An aspartate on one of the target's helices sits in the middle of this site, flanked by methionine and isoleucine, with strands and loops close by. The target is a putative crossover junction endodeoxyribonuclease from a prokaryotic dsDNA virus, and the binder is a nanobody. Nothing here is measured in a lab: the structures are computed, and each effect is judged from how a prediction model rates the interface.

Target: MSKVLRIDCPVVVLIPRKTKEPKKFRVNLNYTNNAHYLEYNKAKKLFKDMVEQILKDTGQDHIKFTKPVDVTAKLYKQSRRRSDKHNFIAANTKFLYDALTELGVLIDDNDDYVKMEVLHETEVDKDNPRVSYVFTERDEV

Starting nanobody: EVQLVESGGGLVQAGESLRLSCAASGSDPIMFRAGWYRQPPGKQREGVAAIFNINFPVYAESVKGRFAISKANAKNTVYLQMNSLRPEDTAVYYCKVTIDGEDYWGQGTQVTVSS

Predicted structure:
């Protein structure tokens, strides 16, 4: 039986601040390329903590891939405003793959273990912007 | 000291609805996550739904489309609206709240769905 992981990931992480409202860290390439190093690392750690909790909250925390996977990703945007979906998905995917590797869900995220990657047509979901992933373990002969 | 107050369980017939609530008190911390786990009879506890501090909800596949989680930040309360209930939703439902990296569990609320 092929293993399947289905996970929705947020496109924003809130970074706590002592004396101010939490800062929105947007998980897209334009934002992450301009982020301060310490803020970037904190956002990655918070994102990984969210991924770990999401896996538990959806009953998927026991899934461990031992073979290569194929991945599909679909961006749900907050508005119809034209945008480069690669900008959003690439940053989100980098955070997710790092998190899943550190959590032991993926062996590694290189070409040996992540094979096919498919980006679906985008959709609008104003109230729940997200990237939705399906990881499918390949059957080996 | 964080205290959780759960309410809303009971006995209903298949197809009916229930609304669970979980209020956190004791201090004024920032919730990282709030949600529910459930333990069906003779089975292990499983995740049902959760909502993160960014208003990001997640659901187990078995409840997607039927259950809706929401929160009222002014009341420090999370709600689980459970629609189209099925006998397999019968379980003890536990509120779980994560505050400052610490997990807190409610005492559990029985939900029983008769056919």
């Amino acid at each position: 039986m092929s293993k399947v992981l289905r996970i929705d990931c947020p496109v924003v992480v809130l970074i706590p601040r002592k004396t101010k409202e939490p800062k929105k860290f947007r998980v897209n390439l334009n934002y992450t390329n301009n982020a301060h190093y310490l803020e970037y690392n904190k956002a990655k750690k918070l994102f990984k903590d969210m991924v770990e909790q999401i896996l538990k909250d959806t009953g998927q925390d026991h899934i461990k891939f031992t073979k290569p996977v194929d991945v599909t990703a679909k961006l749900y945007k907050q508005s119809r405003r034209r945008s480069d979906k690669h900008n959003f998905i690439a940053a989100n995917t980098k955070f997710l793959y790092d998190a899943l590797t550190e959590l032991g869900v993926l062996i590694d995220d290189n070409d040996d273990y992540v094979k096919m990657e498919v980006l679906h047509e985008t959709e609008v979901d104003k109230d729940n912007p997200r990237v939705s992933y399906v990881f499918t373990e390949r059957d080996e002969v | 000291e964080v205290q959780l107050v759960e309410s809303g369980g009971g006995l209903v017939q298949a197809g009916e609805s229930l609304r669970l609530s979980c209020a956190a008190s004791g201090s004024d911390p920032i919730m990282f996550r709030a949600g529910w786990y459930r333990q069906p009879p003779g089975k292990q506890r499983e995740g049902v739904a959760a909502i993160f501090n960014i208003n990001f909800p997640v659901y187990a596949e078995s409840v997607k489309g039927r259950f809706a989680i929401s929160k009222a930040n002014a009341k420090n309360t999370v709600y689980l609206q459970m629609n189209s209930l099925r006998p397999e939703d019968t379980a003890v439902y536990y509120c779980k709240v994560t505050i400052d990296g610490e997990d807190y569990w409610g005492q559990g609320t029985q939900v029983t769905v008769s056919s």

Numbering is sequential along each chain, with no antibody scheme. The aspartate is target D57, which starts out salt-bridged to binder R33 and hydrogen-bonded to framework Y37. CDR2 supplies most of the packing. Mutations are always in the binder, and each variant is compared with the baseline, the best design so far.

The first variant, I30→R with F52→Y, has higher predicted affinity. In CDR1, R30 forms a salt bridge with target E21, where isoleucine had no steady contact. In CDR2, Y52 keeps phenylalanine's packing on target M50, Q53 and I54, while adding hydrogen bonds to target D57 and the target I54 backbone. Tyrosine plausibly suits a surface that is both greasy and polar, though either mutation could contribute. Both enter the baseline.

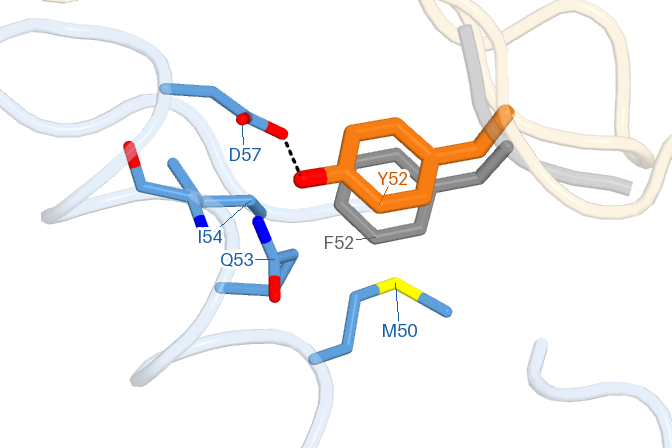
F52→Y beside target M50, Q53, I54 and D57, with the old side chain gray, the new one orange and target residues blue. Here and below, any dashes link polar atoms that lie close in one sampled model; the text counts only contacts that most of the models share.

R33→S with F56→I is expected to hurt badly. The model cannot place this variant confidently. Serine cannot replace R33's salt bridge to target D57, and isoleucine lacks the ring that CDR2's F56 lays against target D8, C9, P10 and R130. Either loss could matter.

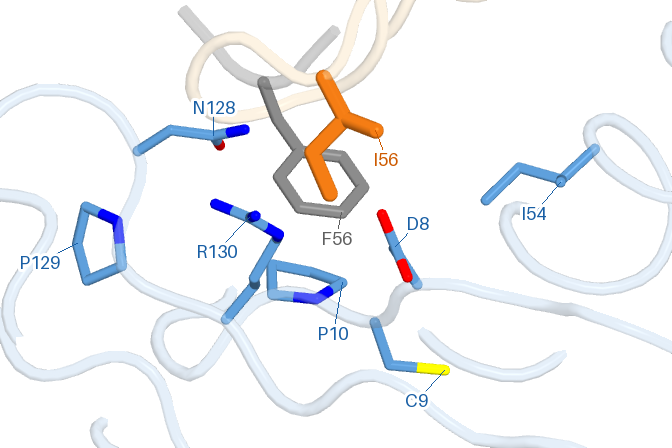
F56→I near target D8, C9, P10 and R130.

With Y52→A and F56→Y, predicted affinity is far lower, again without a reliable binding geometry. Alanine removes the ring and hydroxyl that engage the target helix, so this says little about tyrosine at binder position 56 by itself.

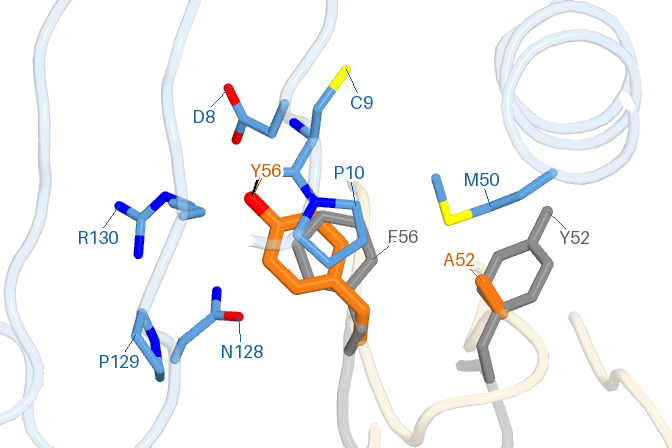
F56→Y and Y52→A near target D8, P10, M50 and R130.

I54→N plus P57→A, both in CDR2, is expected to hurt. Binder I54 packs on target P10, L14 and M50. Asparagine keeps L14 and hydrogen-bonds to the target V12 backbone. Alanine trades proline's packing on target N128 for a backbone hydrogen bond, and binder Y52 loses its bond to the target backbone. The new polar contacts apparently do not repay these losses.

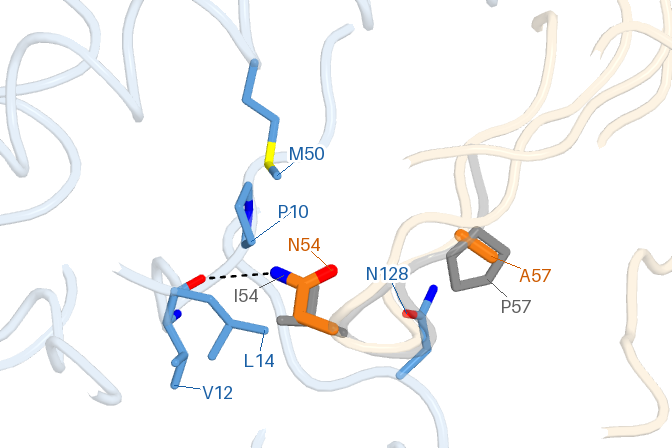
I54→N and P57→A with target P10, V12, L14, M50 and N128.

Combining F56→H and V58→I gives much lower predicted affinity. Histidine hydrogen-bonds to the target D8 backbone but loses target R130. At binder position 58, isoleucine retains valine's contact with target I54 but not T58. Nearby, framework V48 loses its backbone hydrogen bond with target D57, and framework A60 leaves target T58, which may reflect crowding.

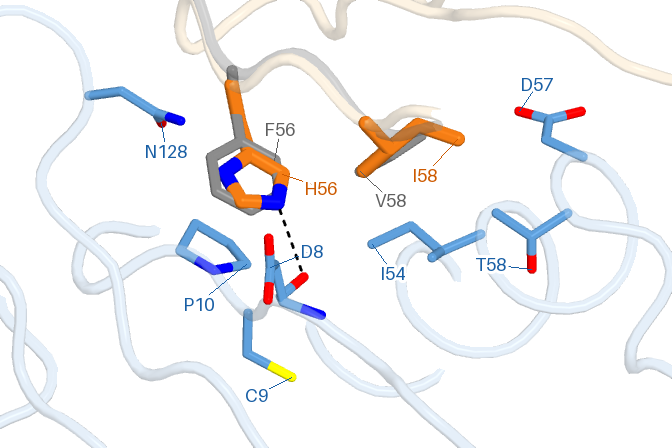
F56→H and V58→I against target D8, P10, I54 and T58.

R33→Y with I54→D should hurt considerably, according to the model. Y33 still packs on target Q53 but gives up the D57 salt bridge. The new aspartate only grazes target L14, and a charge is probably costly on that nonpolar patch. The nanobody shifts, gaining contacts through its N53 while its V48 and Y52 lose hydrogen bonds to the target backbone.

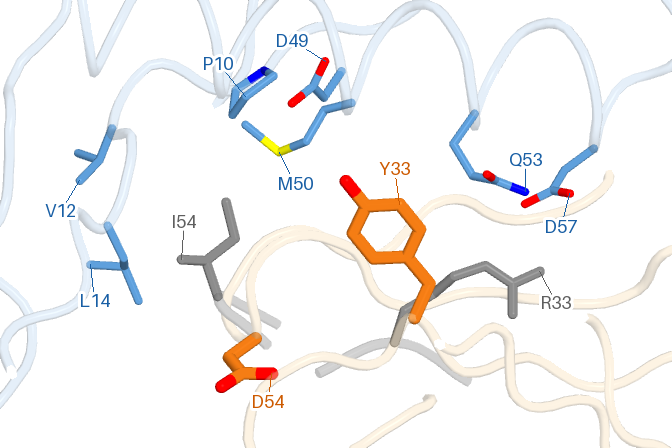
R33→Y and I54→D near target P10, L14, M50, Q53 and D57.

Predicted affinity is lower for F32→K with I54→N. Neither side chain at CDR1 position 32 holds a steady contact in this background. Asparagine again bonds to the target V12 backbone and loses P10, while binder V48 and Y52 lose their bonds to the target backbone. The polar swap looks the likelier cause.

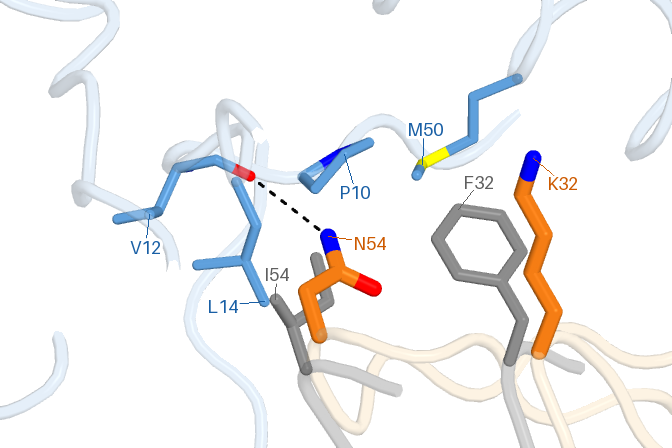
I54→N and F32→K beside target P10, V12, L14 and M50.

Pairing P57→A with Y59→L is expected to hurt. Alanine again replaces packing on target N128 with a backbone hydrogen bond, and binder position 59 only brushes target T58 before and after. Binder Y52 loses target Q53 and its backbone partner. Proline's rigidity may help hold CDR2 in shape.

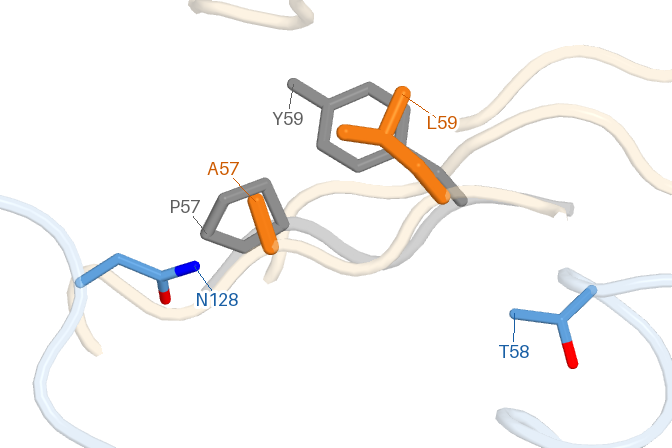
P57→A and Y59→L near target T58 and N128.

For Y52→H with V58→Y, predicted affinity is much lower. H52 keeps only the packing on target M50. Y58 reaches target D57 with a hydrogen bond but leaves T58, and the framework contacts of binder V48 and A60 disappear, as they did with isoleucine at position 58.

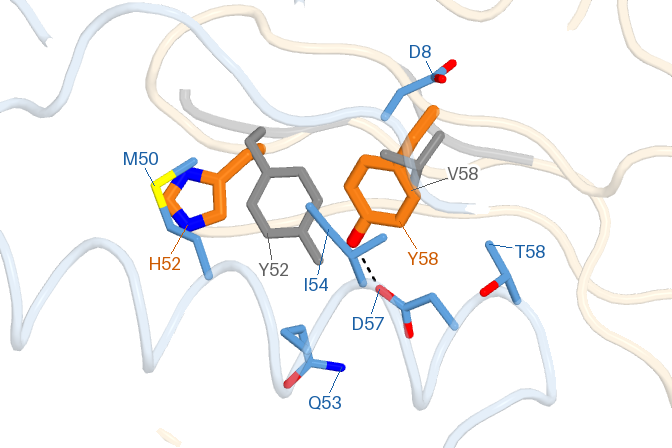
V58→Y and Y52→H with target M50, I54, D57 and T58.

F56→P together with K96→H is expected to hurt a lot. Proline touches target N128 and R130 but abandons D8, C9 and P10. Neighboring binder I54 also loses target P10, and Y52's hold on the helix loosens. Position 96, in CDR3, hardly reaches target Q53 either way, so the missing ring is the more plausible explanation.

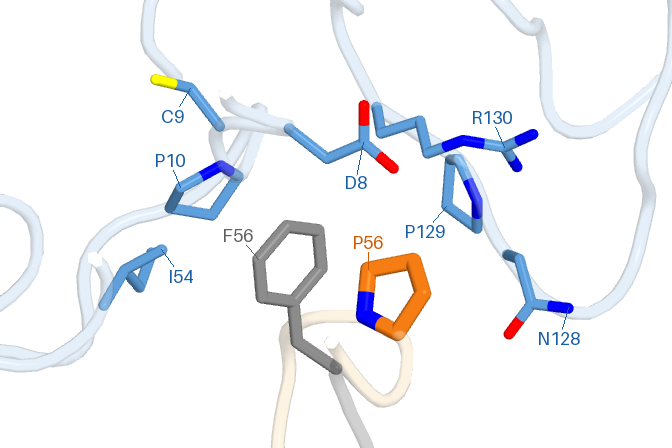
F56→P near target D8, C9, P10, N128 and R130.

Y52→S and P57→V leave predicted affinity far lower. Serine makes no lasting contact, presumably being too short to reach the helix as tyrosine does. Valine swaps packing on target N128 for a backbone hydrogen bond, and binder I54 slips off target P10.

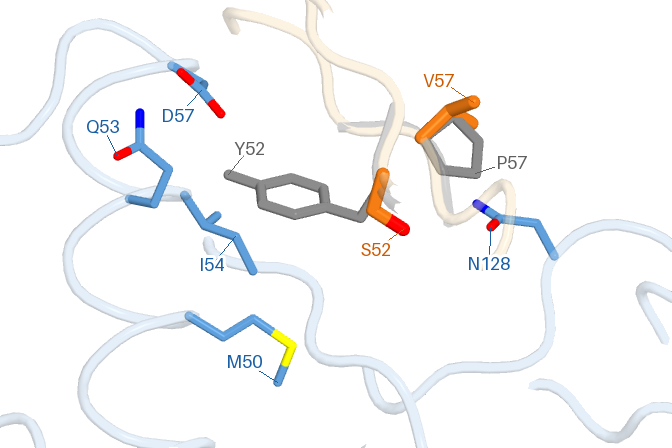
Y52→S and P57→V by target M50, Q53, I54, D57 and N128.

The variant with N53→Q and V58→Y is expected to hurt substantially. In CDR2, glutamine packs on target L14 and bonds to its backbone, where asparagine made only glancing contact. Y58 adds packing and a hydrogen bond at target D8. However, the nanobody moves, and its V48 and A50 lose target D57 while Y52 loses its backbone partner. Extra contacts seem to be worth little if they disturb the existing fit.

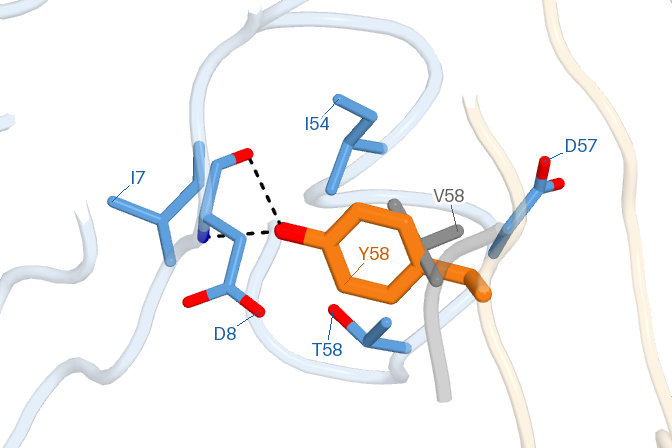
V58→Y among target D8, I54, D57 and T58.

Predicted affinity is far lower with R33→Y and P57→T. Y33 trades target Q53 and D57 for M50, and threonine hydrogen-bonds to target N128 in place of proline's packing. Binder K96 picks up a salt bridge to target D57, but in a shifted arrangement that breaks the bonds from binder V48 and Y52 to the target backbone.

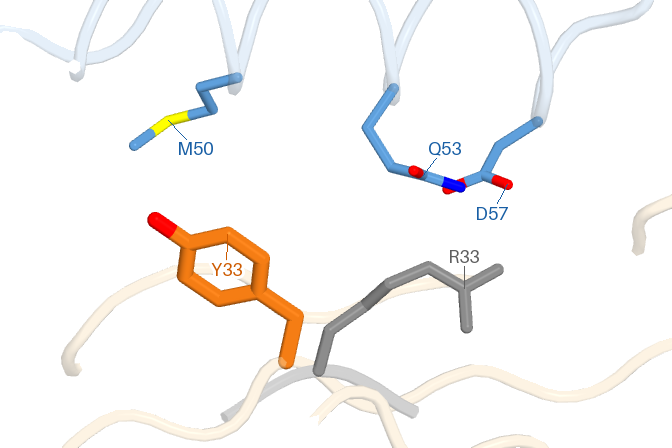
R33→Y near target M50, Q53 and D57.

Y52→Q plus F56→V is expected to hurt severely. No dependable complex emerges, so the new contacts are unknown. The variant removes both the ring on the target helix and the ring beside target P10.

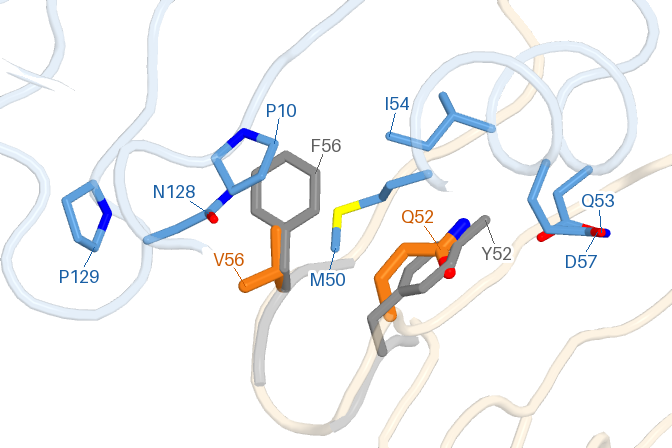
F56→V and Y52→Q, laid onto the baseline's pose, near target P10, M50, I54 and D57.

With R30→P and F32→K, predicted affinity is about the same, and the baseline stays. The salt bridge to target E21 goes, and binder position 32 remains out of steady contact. This suggests that the bridge is dispensable and that Y52 mattered more in the first variant, although no variant tests it alone.

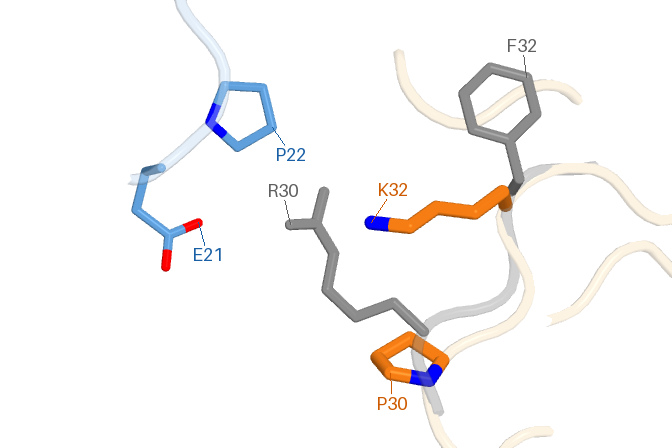
R30→P and F32→K near target E21 and P22.

R33→Y with F56→L is expected to hurt greatly, and the model finds no convincing placement. Tyrosine removes the charge facing target D57. Leucine is hydrophobic but may not cover the target's D8–P10 stretch as a flat ring does.

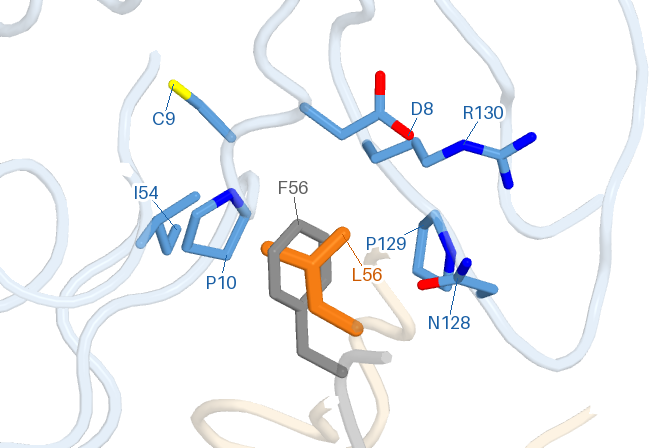
F56→L beside target D8, C9, P10 and R130.

P29→S with F32→Y, both in CDR1, is expected to help. Y32 packs on target M50, which the baseline's phenylalanine does not steadily reach. Framework Y37 gains a hydrogen bond to target Q53 and packing on target K56. Position 29 has no stable contact either way, though removing proline might let the loop settle differently. Both mutations join the baseline.

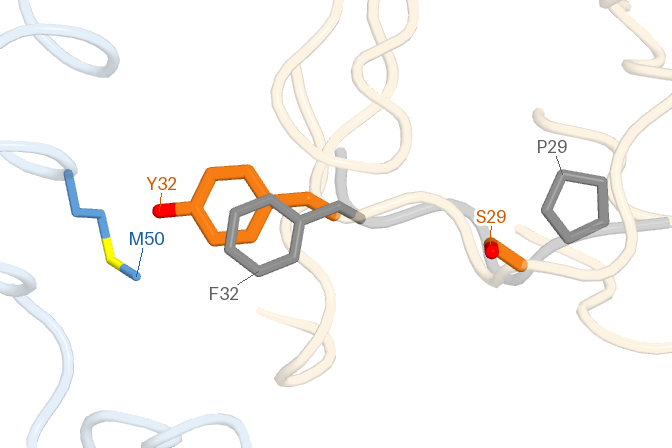
F32→Y and P29→S with target M50.

Y32→F with Y52→H gives much lower predicted affinity. F32 loses target M50, and binder Y37 loses its added contacts. H52 keeps target Q53, I54 and the hydrogen bond to D57, but loses M50 and the bond to the target backbone. Neither position now covers the methionine, which may explain the drop.

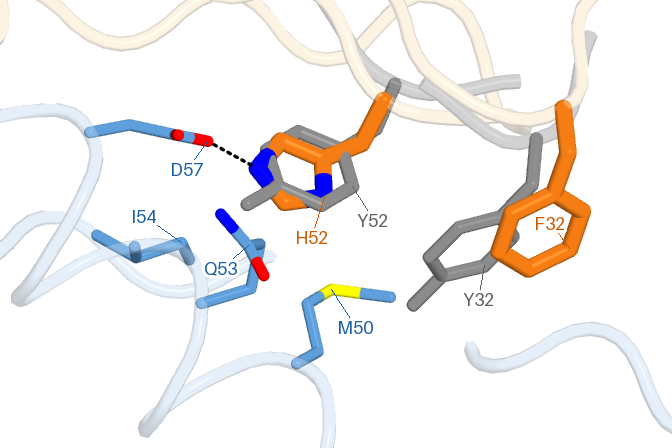
Y52→H and Y32→F around target M50, Q53, I54 and D57.

The best design overall carries P29→S, I30→R, F32→Y and F52→Y. Its predicted affinity is far higher than the starting nanobody's, and its modelled interface is confident.

Final nanobody: EVQLVESGGGLVQAGESLRLSCAASGSDSRMYRAGWYRQPPGKQREGVAAIYNINFPVYAESVKGRFAISKANAKNTVYLQMNSLRPEDTAVYYCKVTIDGEDYWGQGTQVTVSS

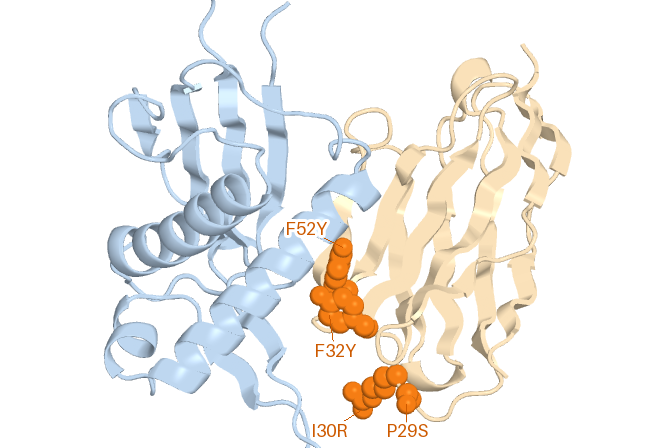
The final complex, with the target pale blue, the binder pale orange and side chains that differ from the start as orange spheres.

Because the mutations come in pairs, preferences at individual positions are inferences. The predictions favor surrounding target D57 with a positive charge from binder R33, hydrogen bonds from Y37 and Y52, and a backbone bond from V48. They also favor tyrosines at binder 32 and 52 to cover target M50.

Along the rest of CDR2, the model prefers nonpolar side chains of the right shape: isoleucine at 54 for target P10 and L14, phenylalanine at 56 for target D8–P10 and R130, proline at 57 beside target N128, and a compact valine at 58 against target I54 and T58. Binder position 30 appears more forgiving. On these predictions, avoid removing the charge at binder 33, shrinking the rings at 52 or 56, making 54 polar, enlarging 58, or trading established packing for a new hydrogen bond.